# Shaping a minibinder's interface with a CarD family regulator

The starting design is a 64-residue minibinder that lays its first strand alongside a strand of its target, a CarD family transcriptional regulator from Coriobacteriales.

Target: MYSVGDFIVHPGQGVCRVEAIDTSDTPTYHLMPTHGRNPMLIKYPVASEDNLRPVVSAEEANGLINNICEMELDPFTDRSAVLEEKHFKKAIRHGSCKDVVRIAKTFRSRIQDAQSSHKKAPVIYERIYKEAQERSLSELSCALDESPDQITARFQAALS

Starting binder: EPAEALIIIYDYDDDTPNIFPANAHSEESRKALISLIRRLEGNLDSRASRSLYEQAKALLAKMQ

Computed backbone of the complex, before any changes:
Amino acid sequence: MYSVGDFIVHPGQGVCRVEAIDTSDTPTYHLMPTHGRNPMLIKYPVASEDNLRPVVSAEEANGLINNICEMELDPFTDRSAVLEEKHFKKAIRHGSCKDVVRIAKTFRSRIQDAQSSHKKAPVIYERIYKEAQERSLSELSCALDESPDQITARFQAALS
Amino acid sequence: EPAEALIIIYDYDDDTPNIFPANAHSEESRKALISLIRRLEGNLDSRASRSLYEQAKALLAKMQ
């Protein structure tokens, strides 16, 4: 069971803070997304908390950034681009921070490979990359209390 | 305490969340609905996201 002040990841809503736990009826988390400009309150049943996961620790977050060069790419492919995108979007929604960082690295690499072959990368690769990048930067920013730009710069330095 | 712009309530099943504006007459709720709709347009591959999308559009239409 999570505590008030915890940061968690909801598959559809991303990084949220536990603002309160209402036990007056069915036990319910009050979650507030850390992203976006508009205040949003999510009421989420405690009984369904298995669909939530904690935000990655600062130790693990630093490890992911520092060891990004050694991270193996995700080998999944599908002949159908539509099914491939569906697979990776689901994986971004439900995966660990490491899984999402791997997807971002994988699709950055695929985009770079197309460019080095003088081809335009498929729009689908750019969409998957953008979504994985936004999701992972949001979580890492929360875990490390650093801006998304600072996290991006650290990844770029580690890859160079 | 400042009022939230939107309230999203998940039930036990998790597949059919319900969305409510915190204040049906507030510009903050209207802006929040527009922002949510735009976010969901890229991510309609789950039953929950499709449900939220349709509800948000219906709420926005009523806030005339």

Backbone hydrogen bonds join binder residues 5, 6, 8 and 10 to target Pro39, Leu41 and Lys43. Binder Tyr10 rests against target His10, Ile42 and Tyr44, while binder Arg39 and Asp45 reach target Gln13 and Arg93, respectively. All structures and binding outcomes here are computed rather than measured. Each trial edits the running best, and residues belong to the binder unless marked as the target's.

## The paired strand and its surroundings

Would changing aspartate 14 to glycine and serine 46 to aspartate help or hurt the interaction? The prediction is that they help, and both are carried forward. Asp14 leaned on target Tyr44, whereas Gly14 makes backbone hydrogen bonds to target Tyr44 and Ser48, perhaps because glycine lets the loop turn more freely. In another loop, previously idle position 46 gains a salt bridge to target Arg93. Either edit could account for the gain.

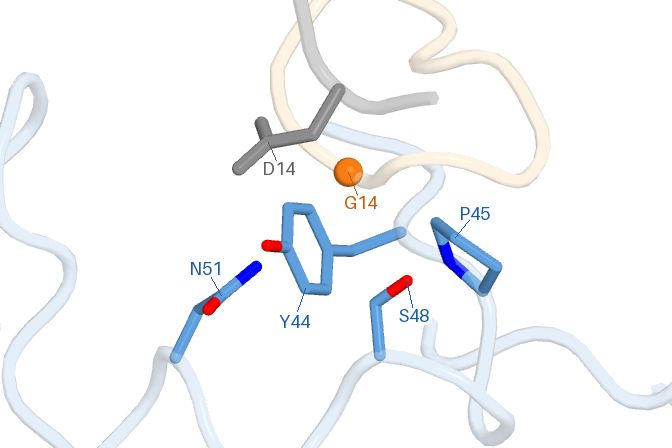
Aspartate 14 (gray) to glycine (orange), with target Tyr44, Pro45, Ser48 and Asn51 (blue). Throughout, dashed lines are the polar contacts of just the one model drawn; the discussion ignores those that don't recur across predictions.

How do isoleucine 7 to valine and leucine 36 to glutamine affect affinity? Predicted affinity drops sharply. Ile7, on the strand, grazed target Leu41 and Lys43, and Leu36, on the first helix, grazed target Met40. The variant cannot be placed reliably. Such light contacts hardly explain this, though a polar residue at 36 may disturb the binder's own packing.

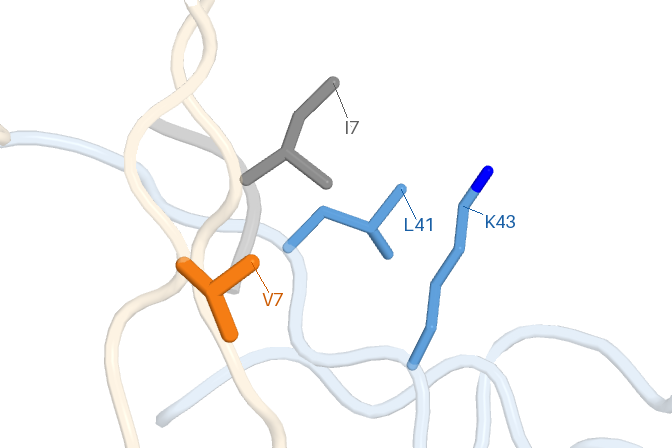
Isoleucine 7 to valine, overlaid on the earlier pose, with target Leu41 and Lys43.

Do glutamate 4 to arginine and leucine 6 to tryptophan make the association less stable? Yes, it is predicted to be far less stable. Glu4 lay against target Leu41 and Leu6 against target Met40, and now no dependable binding arrangement emerges. Tryptophan may be too bulky for the paired strands, although its effect is not isolated.

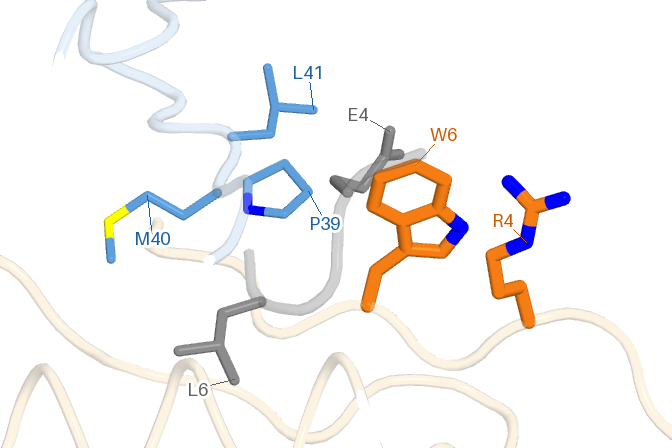
Leucine 6 to tryptophan and glutamate 4 to arginine, overlaid on the earlier pose, with target Pro39, Met40 and Leu41.

Are isoleucine 9 to glutamate, tyrosine 12 to glutamate and serine 49 to isoleucine enhancing, neutral or detrimental? Together they enhance predicted affinity, and all join the running best. Glu9 keeps the packing against target Lys43 and adds a salt bridge, a plausible source of the gain. Glu12 preserves tyrosine's hydrogen bonds to target Thr26 and Ser48. Ile49, on the second helix, now brushes target Gly12 and Arg93, while Arg39 loses its bond to that glycine's backbone.

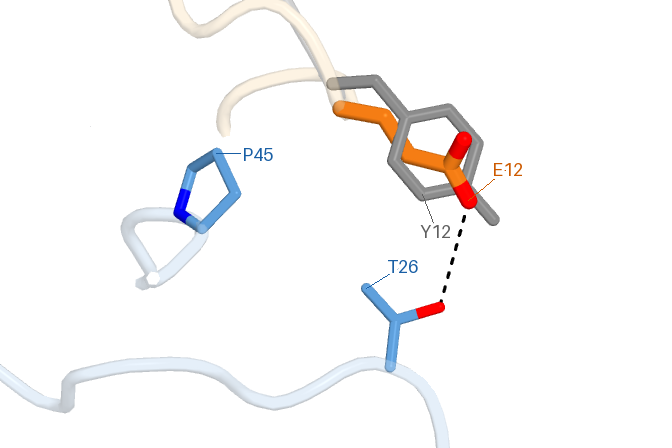
Tyrosine 12 to glutamate, with target Thr26 and Pro45.

## The loops and the first helix

Would aspartate 11 to valine, glycine 14 to serine and alanine 32 to asparagine help or hurt? They hurt modelled binding badly. Val11 stays marginal, and Asn32 adds a hydrogen bond to target Asn38, but Ser14 loses glycine's backbone bonds. The Glu9 salt bridge and contacts at the strand's start also disappear, suggesting that a changed loop or helix shifts the strand.

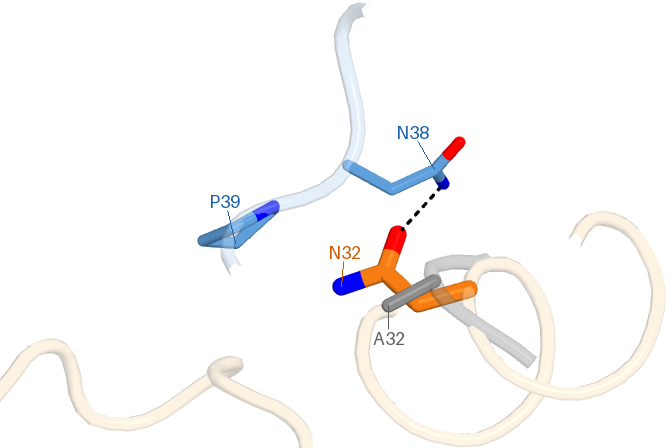
Alanine 32 to asparagine, with target Asn38 and Pro39.

What do aspartate 13 to serine, asparagine 43 to glutamine and aspartate 46 to glutamate do to affinity? Computed affinity falls steeply. Ser13 keeps the backbone bond to target Ser48. However, Gln43 loses asparagine's hydrogen bonds to target Arg93 and Glu131, and Glu46 only skims that arginine. Both side chains grow by one carbon, so geometry may matter here even when chemistry is conserved.

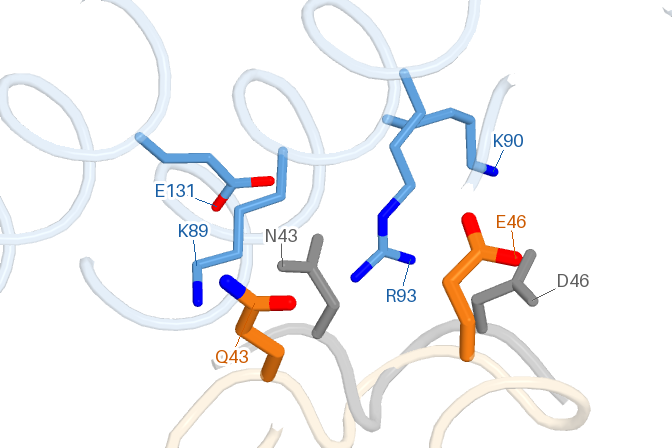
Asparagine 43 to glutamine and aspartate 46 to glutamate, with target Lys89, Arg93 and Glu131.

Do aspartate 15 to histidine, arginine 39 to leucine and asparagine 43 to aspartate destabilize the association? Yes, greatly, in the prediction. His15 remains peripheral, while Leu39 gives up hydrogen bonds to target Gln13 and His35. Asp43 gains salt bridges to target Lys89 and Arg93 but sits near negatively charged target Glu131, and Asp45 loses its own bridge. Those costs may outweigh the new attractions.

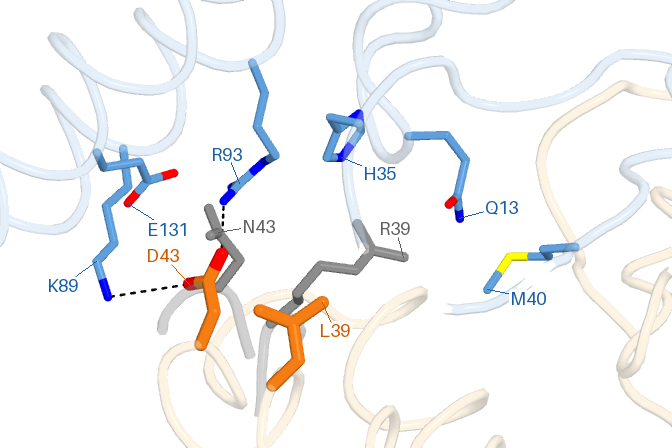
Asparagine 43 to aspartate and arginine 39 to leucine, with target Gln13, His35, Lys89, Arg93 and Glu131.

How should lysine 31 to aspartate and serine 35 to aspartate be classified? They are neutral for predicted affinity and are not kept. Both helix positions grazed target Asn38, and Asp35 now hydrogen-bonds to it. A bond to this loop may merely replace one with water.

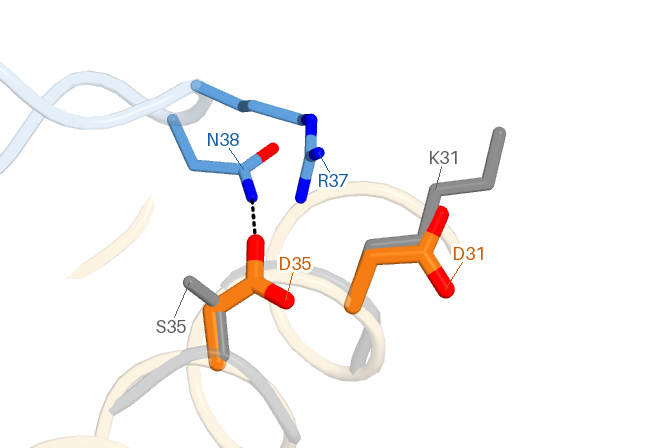
Serine 35 and lysine 31, each to aspartate, with target Arg37 and Asn38.

## The strand and the helix beside it

Would alanine 3 to valine, glutamate 9 to aspartate and arginine 39 to asparagine help or hurt? They are expected to hurt considerably. Val3 remains at the fringe. Asp9 still touches target Lys43 but loses the salt bridge, and Asn39 has no steady partner, suggesting that both are too short. Gly14 also loses its bond to target Ser48.

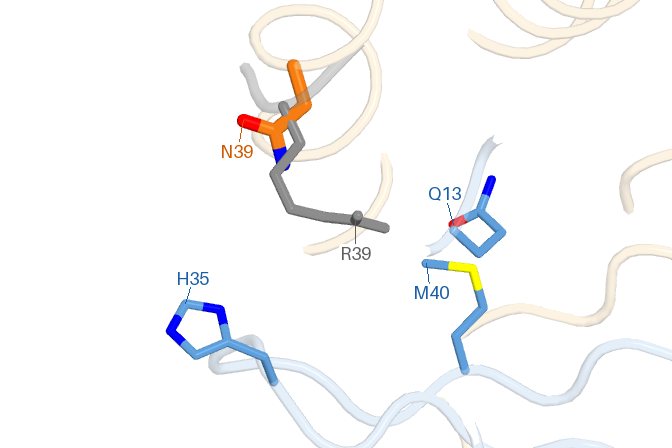
Arginine 39 to asparagine, with target Gln13, His35 and Met40.

How does affinity respond to alanine 5 to threonine, glutamate 12 to methionine and leucine 36 to lysine? It is predicted to decrease greatly. Ala5 bonded to target Pro39 and Glu12 to target Thr26 and Ser48, but the variant's placement is too uncertain to read new contacts. Leu36 again turns polar, a possible cause that the accompanying edits leave unproven.

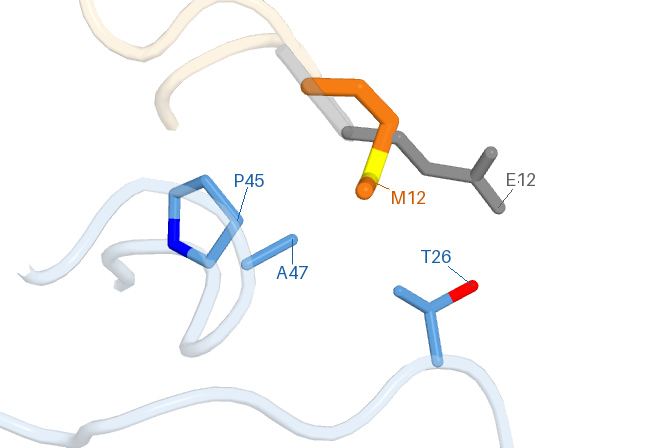
Glutamate 12 to methionine, with target Thr26, Pro45 and Ala47.

Do glutamate 9 to tyrosine and glycine 14 to proline make the association less stable? Yes, modelled stability is much lower. Tyr9 replaces the salt bridge to target Lys43 with a hydrogen bond. Pro14 loses glycine's backbone bonds, and Glu12 and Asp13 lose theirs to target Ser48. Proline is rigid and lacks an amide hydrogen, which probably suits this loop poorly.

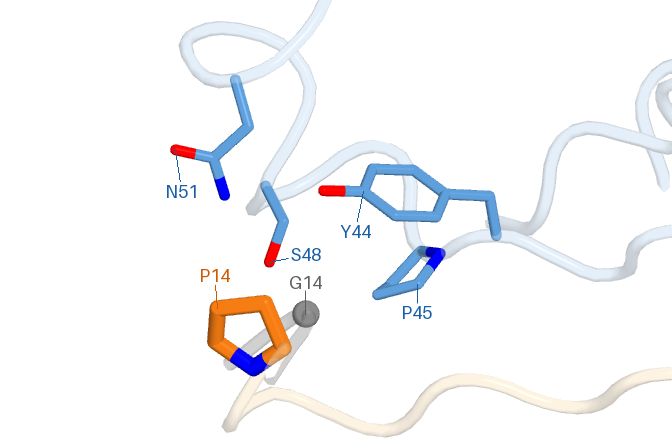
Glycine 14 to proline, with target Tyr44, Pro45, Ser48 and Asn51.

Are alanine 3 to arginine, histidine 25 to glycine and leucine 36 to phenylalanine enhancing, neutral or detrimental? The computed effect is neutral, so the running best stands. Positions 3 and 25 still make little or no target contact. Phe36 settles against target Met40 and Ile8 gains contact with target Ile42, so a larger hydrophobic residue seems to fit without adding benefit.

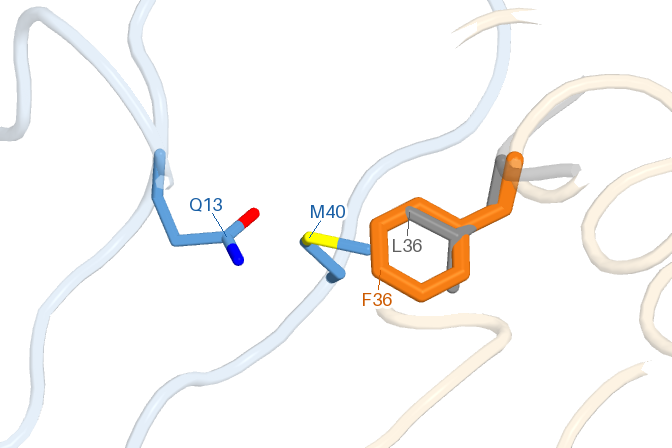
Leucine 36 to phenylalanine, with target Gln13 and Met40.

Would alanine 5 to proline, serine 35 to aspartate and arginine 39 to glutamine help or hurt? Neither, really, by prediction, and none is kept. Pro5 trades a backbone bond to target Pro39 for packing, Asp35 stays marginal, and Glu4 picks up target Met32. Gln39 only brushes target Gln13, so arginine's hydrogen bonds appear dispensable in this combination.

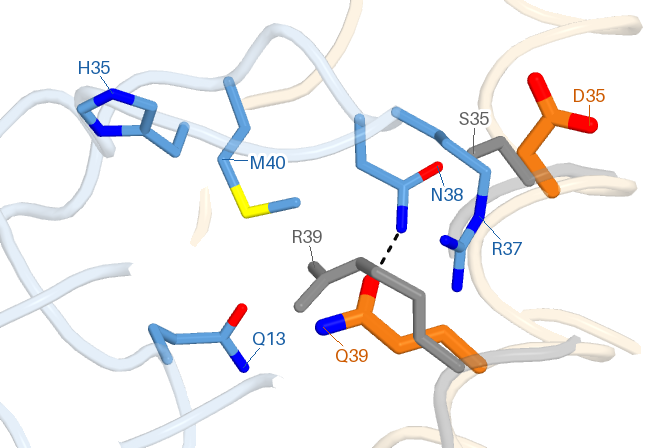
Arginine 39 to glutamine and serine 35 to aspartate, with target Gln13, His35, Arg37 and Asn38.

What is the effect of glutamate 4 to proline and alanine 5 to proline? Predicted affinity shows no discernible change, and the running best stays. Pro4 retains contact with target Leu41 and adds target Met40, while Pro5 again rests on target Pro39. Packing may compensate for the lost backbone bond at this end of the strand.

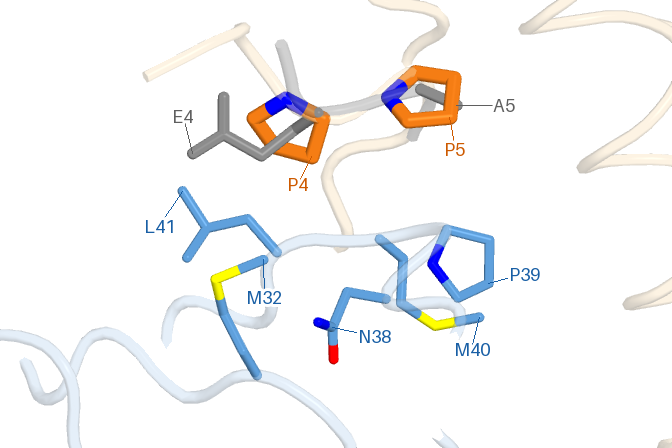
Glutamate 4 and alanine 5, each to proline, with target Pro39, Met40 and Leu41.

## Around target Gln13, Lys43 and Arg93

Do aspartate 11 to alanine, arginine 39 to glutamine and asparagine 43 to histidine weaken the association? No, computed stability is about the same, and the edits are not retained. Ala11 stays peripheral, Gln39 bonds to target Gln13, and His43 preserves the hydrogen bonds to target Arg93 and Glu131. Its added packing may offset contacts lost by Ile8, Tyr10 and Gly42.

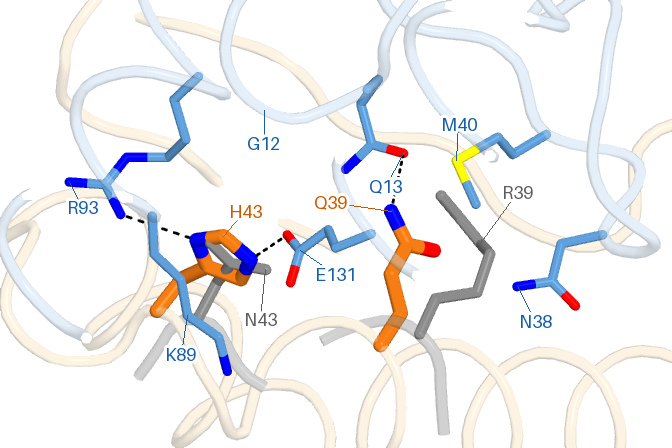
Asparagine 43 to histidine and arginine 39 to glutamine, with target Gln13, Lys89, Arg93 and Glu131.

Are glutamate 28 to leucine, arginine 39 to asparagine and aspartate 46 to tyrosine enhancing, neutral or detrimental? They are detrimental to predicted affinity. Position 28 still hardly reaches the target, and Tyr46 lies against target Arg93 as aspartate did, without the complementary charge. Asn39 loses hold of target Gln13 and His35, and Ile8 leaves target Met40. Any of these losses could contribute.

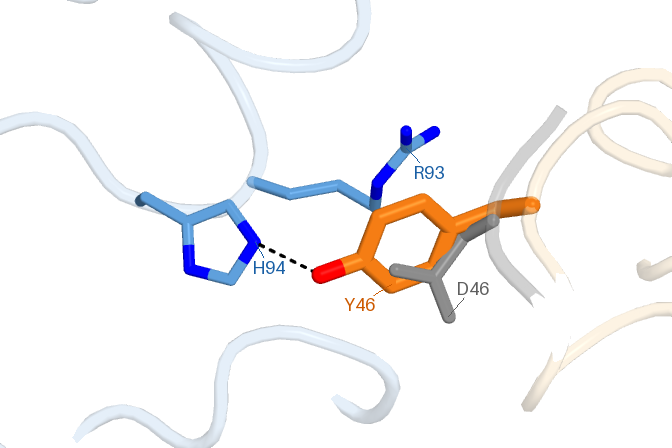
Aspartate 46 to tyrosine, with target Arg93 and His94.

Would glutamate 9 to aspartate and aspartate 46 to leucine help or hurt? They hurt predicted binding severely. With no trustworthy placement, the new contacts are unknown. Shortening the acid that reaches target Lys43 and removing the one beside target Arg93 may loosen both patches at once.

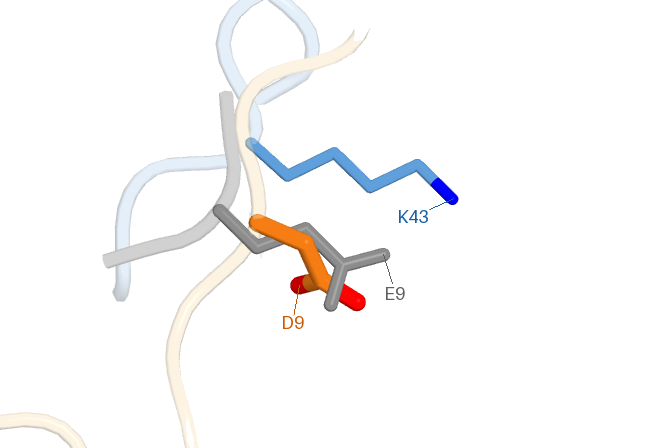
Glutamate 9 to aspartate, overlaid on the earlier pose, with target Lys43.

## The whole interface

The best design comes from the fourth trial and is predicted to bind far better than the start. It carries Gly14 and Asp46 from the first trial, plus Glu9, Glu12 and Ile49.

Final binder: EPAEALIIEYDEDGDTPNIFPANAHSEESRKALISLIRRLEGNLDDRAIRSLYEQAKALLAKMQ

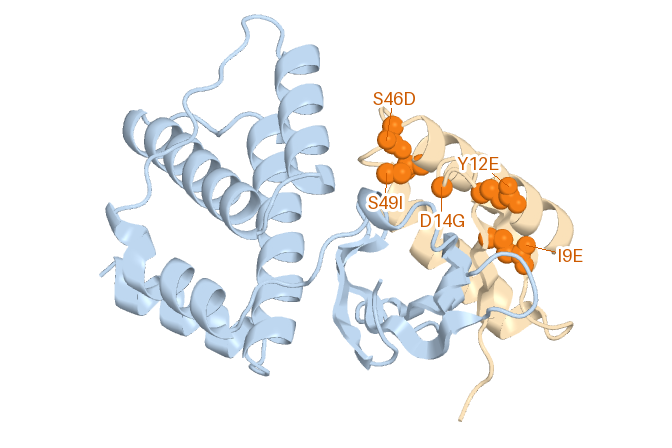
The final complex, with the target pale blue, the binder pale orange and side chains that differ from the start as orange spheres.

The predictions favor a paired strand with hydrophobic Leu6 and Ile8 against target Met40, aromatic Tyr10 against target His10, Ile42 and Tyr44, and an acid of glutamate's length at 9 for target Lys43. Glycine at 14 appears to let the following loop bond through its backbone to target Tyr44 and Ser48.

Near target Arg93, they favor aspartates at 45 and 46, with asparagine or histidine at 43 to bond to both that arginine and target Glu131. On the first helix, they accept leucine or phenylalanine at 36 and arginine or glutamine at 39.

The changes to avoid are inferred from combined edits: great bulk at 6, aspartate or tyrosine at 9, serine or proline at 14, polar residues at 36, leucine or asparagine at 39, glutamine or aspartate at 43, and larger replacements for Asp46. Extra contacts around target Asn38 and Met40 bring no predicted gain.